# A nanobody against a Bacteroidales plasmid recombination protein

A phenylalanine projects from a helix at the centre of this site, with charged residues along the same helix and the target's N-terminal segment nearby. The target is a plasmid recombination protein from Bacteroidales, possibly a single domain of it, and the binder is a nanobody.

Target sequence: MGATSIHVQAVKPGSEIHNFREKELDYVRPELSHLNESWVGDSISHRLESAKQRYLDTVGQKMQAKAAPIREGVIVIKQETTMQELQQFATVCKERFGIEAFQIHIHKDEGYMNAKQSSGHLTFMPM

Starting nanobody: QVQLQESGGGLVQAGGSLRLSCAGSGRLSDFLEVAWFRQAPGKEREFVSSIFFRLDILVYRDSVKGRFTIARDNAANAVYLQMNSLKPEDTAVYYCAAVKSVSSTDYWGQGTQVTVSS

Co-folded model of the target and the binder:
């Protein structure tokens, strides 16, 4: 086995702060944060503003605050997983499902006790 | 280069099970992804499930989640789709496809017919 599912949820305020490790977090081992990688094609705030404007232009009404058009997918990955591999996965998801990832974070500094966990965070919106 | 061959299709009553196999002439684990698609008469081809080999990620369309299971057997150089609790709306020709990279041509099998009677 070893296969995993992607867990998708609405992006919360402060997700970028957590993904860039801009504040102290209990489940983070700061001595390992140098192993993290990020790819940023756009910011959440810019994409959210773009989504709100597109909705207004096409529907003629302001998007409701609870609509949550920006989503985050989280997956458990192997330590050897590369950013290029996650970008390829994201490209297939764009082609198949019409969702566009614009941030990807690889975290290798998470875990507690003797367990070490690597994760990939993909931030995306519908096209 | 790879050639893909699907097998395991057939006629089954609603509630029944089938296991589809996708066998490759070359090593499937060298590919980015192997995916199952299906096409019912008069409808567009649609995604069913896939496995990303290096990432070890399984993906399912919502309508088959919990009923279908994708798995691989590297020794047999095959990918399987176990289909349980089959419904008449699952009736389609099922195709496997191997995706080498996002910029390359996908490789497709000829398909296997699945027919679910009510």

Numbering runs sequentially along each chain and follows no antibody scheme. Every structure and outcome here comes from computational prediction, and none from an assay.

That phenylalanine is the target's Phe89, and the starting nanobody covers it with Phe52, Leu55 and Ile57 of CDR2. Binder residues Asp56 and Leu58 form main-chain hydrogen bonds with target Thr4. Salt bridges join binder Arg54 to target Glu85 and binder Glu33 to target Arg96.

## 1. Positions 52, 55 and 100

With aspartate in place of Phe52, lysine in place of Leu55 and arginine in place of Lys100, computed binding goes down sharply. Phe52 normally rests on target Phe89 and Val92, and Leu55 on Thr81, Glu85, Leu86 and Phe89, while Lys100 in CDR3 has no stable partner. The variant cannot be placed reliably, but burying charges against that largely nonpolar surface is a likely cost.

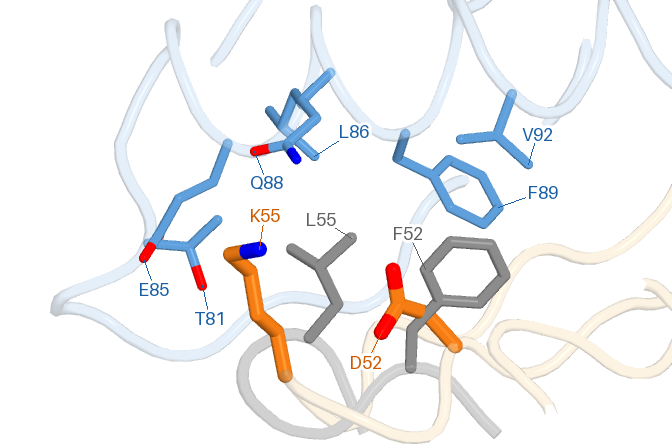
Lysine in place of Leu55 and aspartate in place of Phe52, with old side chains gray, new ones orange and target residues, including Glu85, Phe89 and Val92, blue. These views use one predicted model apiece and draw its polar contacts as dashes; the description keeps to bonds found in a majority of the models.

## 2. Positions 52 and 55

Asparagine in place of Phe52 and methionine in place of Leu55 decrease predicted affinity. Both positions border target Phe89, and their new contacts are uncertain. Methionine stays hydrophobic, so I suspect the loss of the aromatic ring, though the effects cannot be separated.

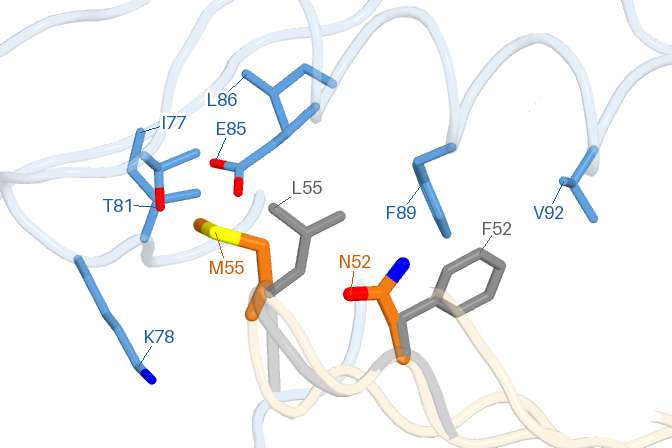
Methionine in place of Leu55 and asparagine in place of Phe52, overlaid on the earlier pose near target Leu86, Phe89 and Val92.

## 3. Positions 57 and 58

Methionine in place of Ile57, with tryptophan in place of Leu58, is predicted to be very damaging. In the starting design, Ile57 lies against target Ile75 and Phe89, and Leu58 touches Ala3 while pairing with the Thr4 backbone. No dependable arrangement emerges for the variant, perhaps because the altered shapes disturb that close main-chain approach.

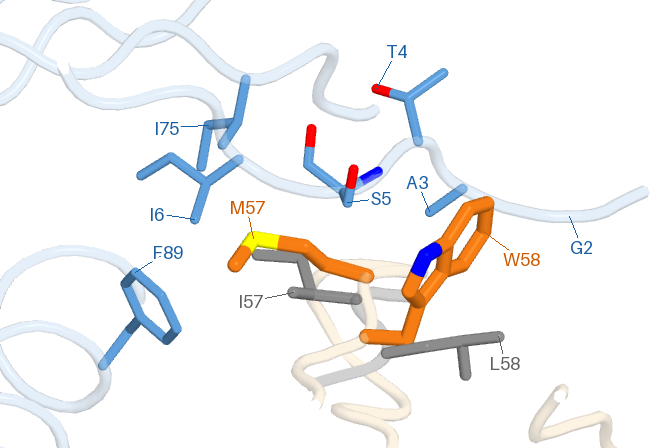
Methionine in place of Ile57 and tryptophan in place of Leu58, beside target Ala3, Thr4, Ile75 and Phe89.

## 4. Positions 54 and 55

This variant has leucine in place of Arg54 and alanine in place of Leu55, and the modelled interface deteriorates. Its geometry is unclear, but leucine cannot keep the salt bridge to target Glu85, and alanine probably covers little of the surface around Leu86 and Phe89.

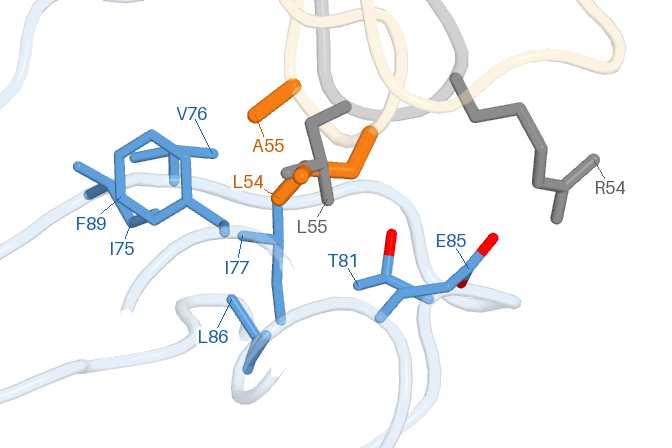
Alanine in place of Leu55 and leucine in place of Arg54, near target Thr81, Glu85 and Phe89.

## 5. Positions 32 and 50

Tyrosine in place of Leu32 and isoleucine in place of Ser50 bring computed binding down. Leu32 in CDR1 leans on target Gln88, and Ser50 in CDR2 only grazes Arg96. Both replacements are larger and might crowd the interface, but without a trustworthy pose the contacts offer no explanation.

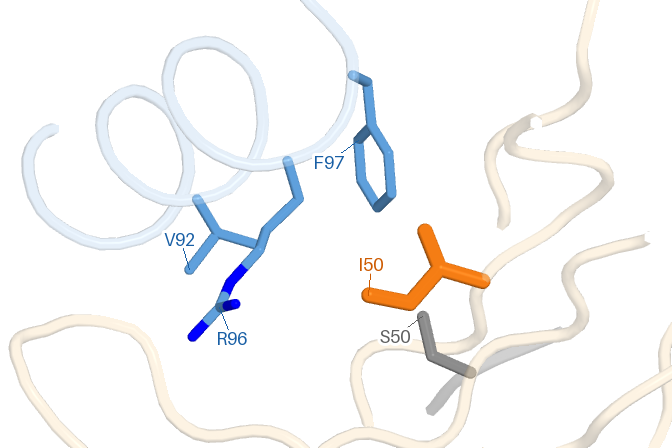
Isoleucine in place of Ser50, with target Val92, Arg96 and Phe97.

## 6. Positions 54 and 57

With isoleucine in place of Arg54 and methionine in place of Ile57, predicted affinity decreases steeply. The charge that pairs with target Glu85 disappears, and a flexible chain replaces the branched one against Ile75 and Phe89. Either could explain why the nanobody finds no convincing position.

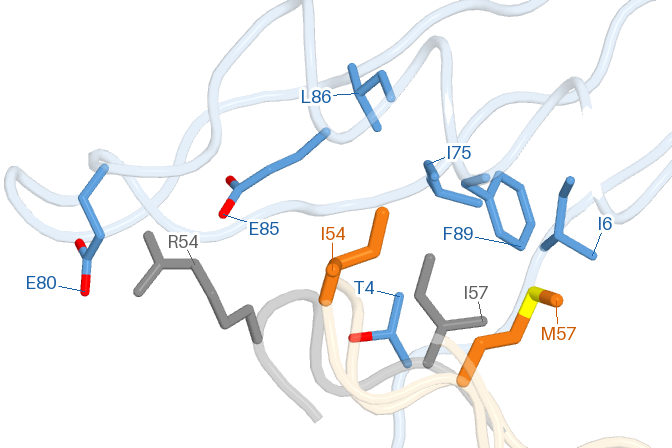
Methionine in place of Ile57 and isoleucine in place of Arg54, near target Ile75, Glu85 and Phe89.

## 7. Positions 50, 52 and 54

Valine in place of Ser50, histidine in place of Phe52 and glycine in place of Arg54 make the modelled interface deteriorate badly. The new contacts are unresolved. Histidine offers target Phe89 and Val92 a more polar ring, while glycine gives up the Glu85 salt bridge and may loosen CDR2. The starting nanobody remains the best design so far.

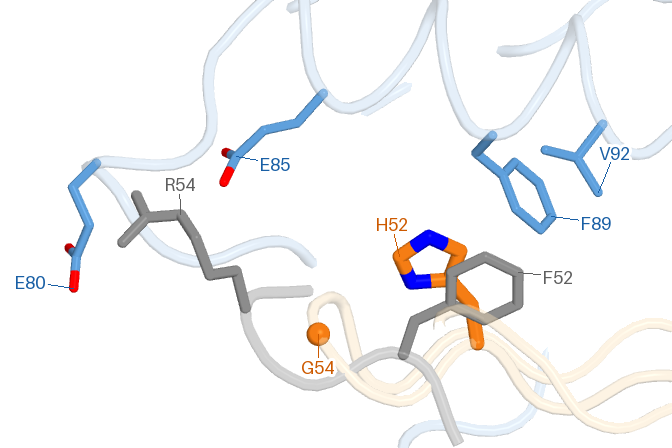
Histidine in place of Phe52 and glycine in place of Arg54, with target Glu85, Phe89 and Val92.

## 8. Positions 59 and 106

Leucine in place of Val59 and glutamate in place of Asp106 increase predicted affinity. Valine packs against target Phe97, whereas the longer leucine also reaches Phe89, plausibly filling out the hydrophobic patch. In CDR3, Asp106 has no lasting contact, and its replacement approaches the like charge of target Glu95. Binder Leu55 also loses its packing on Glu85. Leu59 seems the likelier contributor, though it is not tested alone. Both substitutions are carried forward.

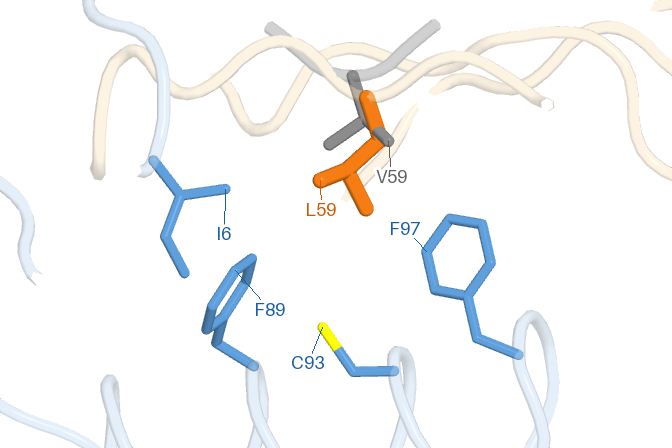
Leucine in place of Val59, among target Ile6, Phe89, Cys93 and Phe97.

## 9. Positions 57 and 59

With asparagine in place of both Ile57 and Leu59, computed binding goes far down. The original side chains together cover target Ile75, Phe89 and Phe97. The variant has no secure placement, probably because amides would shed water there and find few hydrogen-bond partners in return.

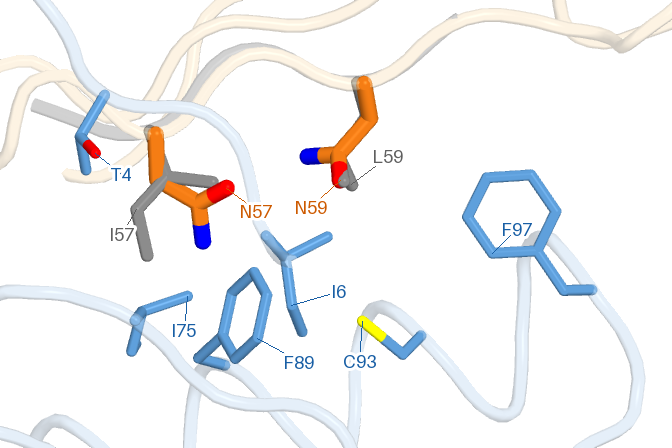
Asparagine in place of Leu59 and Ile57, overlaid on the earlier pose beside target Ile75, Phe89 and Phe97.

## 10. Positions 32 and 55

Tryptophan in place of Leu32, with tyrosine in place of Leu55, is predicted to be severely damaging. The leucines meet target Gln88 and Phe89, respectively. Large rings may not fit so close to the helix, although the modelled complex is too uncertain to show a clash.

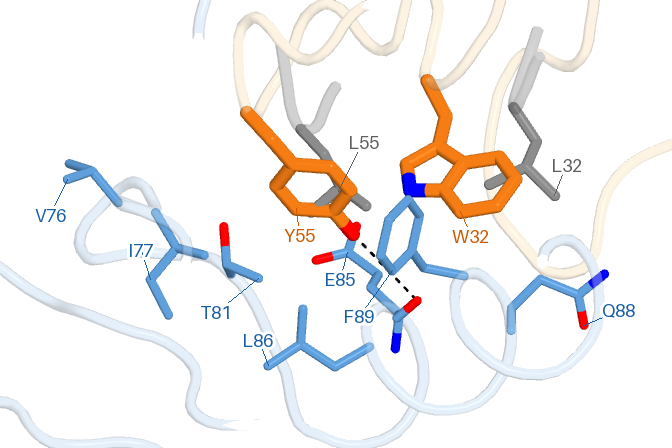
Tyrosine in place of Leu55 and tryptophan in place of Leu32, near target Glu85, Gln88 and Phe89.

## 11. Positions 33 and 35

Glycine in place of Glu33 and aspartate in place of Ala35 greatly decrease predicted affinity. In CDR1, Glu33 forms a salt bridge with target Arg96, which Ala35 just brushes. No reliable pose shows the new aspartate taking over that pairing, and a charge at this probably sheltered position may carry its own cost.

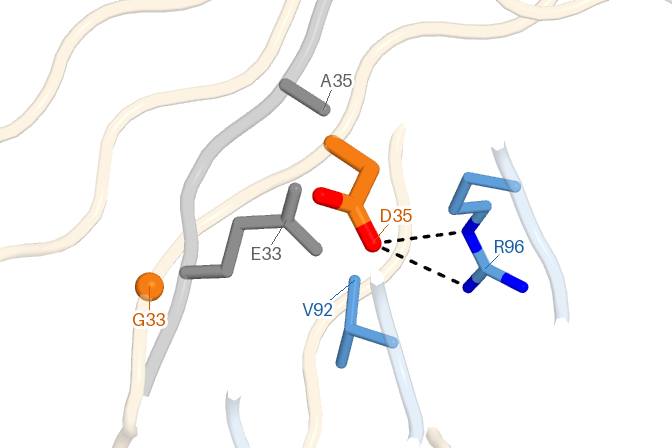
Aspartate in place of Ala35 and glycine in place of Glu33, with target Val92 and Arg96.

## 12. Positions 56 and 100

With glutamate in place of Asp56 and arginine in place of Lys100, computed binding goes up. In the best design so far, Asp56 touches target Ala3, bonds to the Thr4 backbone and forms a salt bridge with Lys78. Glutamate keeps all of this and also packs against Lys78, so its extra length may help. Arg100, like the lysine, has no consistent target contact. Elsewhere, binder Glu106 no longer sits close to Glu95, and binder Phe37 loses its packing on Arg96. Both substitutions are kept.

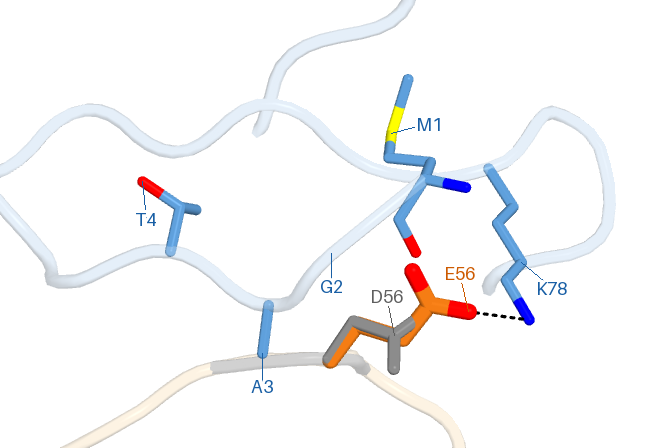
Glutamate in place of Asp56, beside target Ala3, Thr4 and Lys78.

## 13. Positions 53, 55 and 99

This variant has proline in place of Phe53, isoleucine in place of Leu55 and lysine in place of Val99, and the modelled interface improves. Leu55 by now packs only against target Phe89, while isoleucine also reaches Thr81 and Glu85. Lys99 gives a previously unengaged CDR3 position a salt bridge to target Glu95, despite lying near the positive Arg96. Position 53 makes no steady contact either way, though proline may reshape the loop.

Binder Arg54 also gains a backbone hydrogen bond to Lys78, Leu58 meets target Ser5, and Phe37 returns to Arg96. The credit cannot be divided, and all three substitutions go forward.

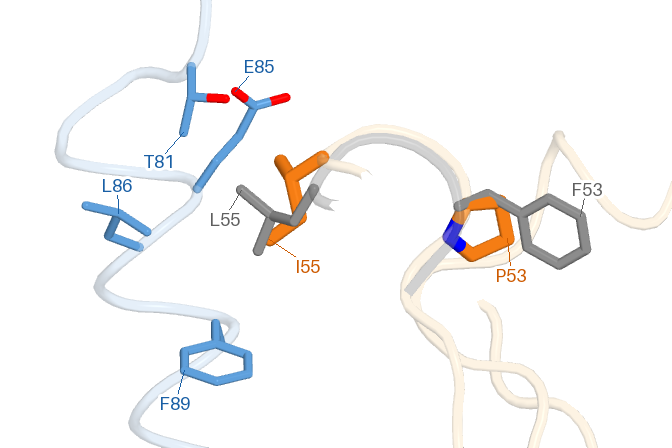
Isoleucine in place of Leu55 and proline in place of Phe53, with target Thr81, Glu85, Leu86 and Phe89.

## 14. Positions 51 and 52

Leucine in place of Ile51, with tyrosine in place of Phe52, is predicted to be tolerated, leaving computed binding about level. Position 51 still only skims target Ala3. Tyrosine keeps the contacts with Phe89 and Val92, suggesting that a six-membered aromatic ring suits this spot. Other shifts may cancel: binder Leu59 trades target Cys93 for Ile6, Leu32 gains Val92, and Phe47 loses Arg96. Neither substitution is retained.

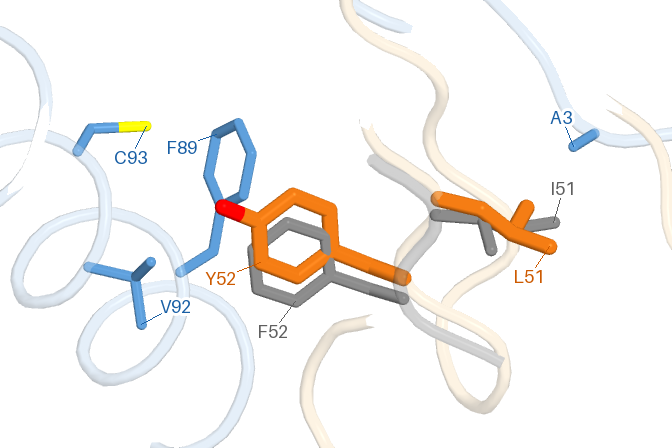
Tyrosine in place of Phe52 and leucine in place of Ile51, near target Ala3, Phe89 and Val92.

## 15. Positions 32, 58 and 59

Arginine in place of Leu32, valine in place of Leu58 and isoleucine in place of Leu59 decrease predicted affinity. Position 32 hardly reaches the target before or after. Val58 holds the Thr4 hydrogen bond and the Ser5 contact but stops packing on Ala3 and Thr4, while Ile59 keeps target Phe89 and Phe97 but loses Cys93. Binder Lys99 also loses its salt bridge, and Phe37 its Arg96 contact. Leucine's reach may suit 58 and 59 better than β-branching does, and the variant is set aside.

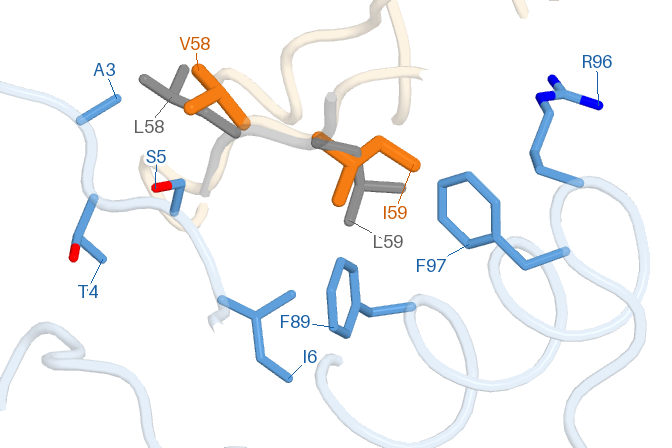
Valine in place of Leu58 and isoleucine in place of Leu59, beside target Ala3, Thr4, Ser5, Phe89 and Phe97.

## What the predictions favor

The best design overall is variant 13: QVQLQESGGGLVQAGGSLRLSCAGSGRLSDFLEVAWFRQAPGKEREFVSSIFPRIEILLYRDSVKGRFTIARDNAANAVYLQMNSLKPEDTAVYYCAAKRSVSSTEYWGQGTQVTVSS

It carries Pro53, Ile55, Glu56, Leu59, Lys99, Arg100 and Glu106. Its computed binding is far above that of the starting nanobody, and its interface is predicted with moderate confidence.

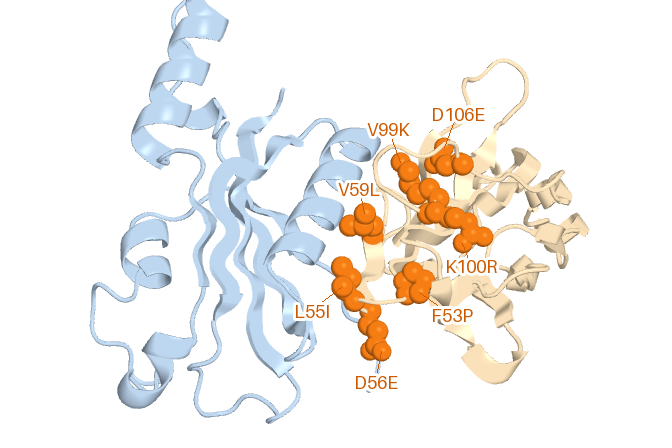
The final complex, with the target pale blue, the binder pale orange and side chains that differ from the start as orange spheres.

The predictions favor a hydrophobic CDR2 around target Phe89: phenylalanine or tyrosine at 52, isoleucine at 55 and 57, and leucine at 59 extending to Cys93 and Phe97. Alongside, binder Glu56 and Leu58 pair with the backbone of target Thr4, and framework Phe37 and Phe47 rest against target Arg96.

Around that core, they favor complementary charges: binder Arg54 with Glu85, Lys99 with Glu95, and Glu33 and Glu106 with Arg96. The changes to avoid appear to be charged or strongly polar side chains in the core, large rings at 55 or 58, and loss of the charges at 33 or 54. Each of these is an inference, since every variant combines substitutions.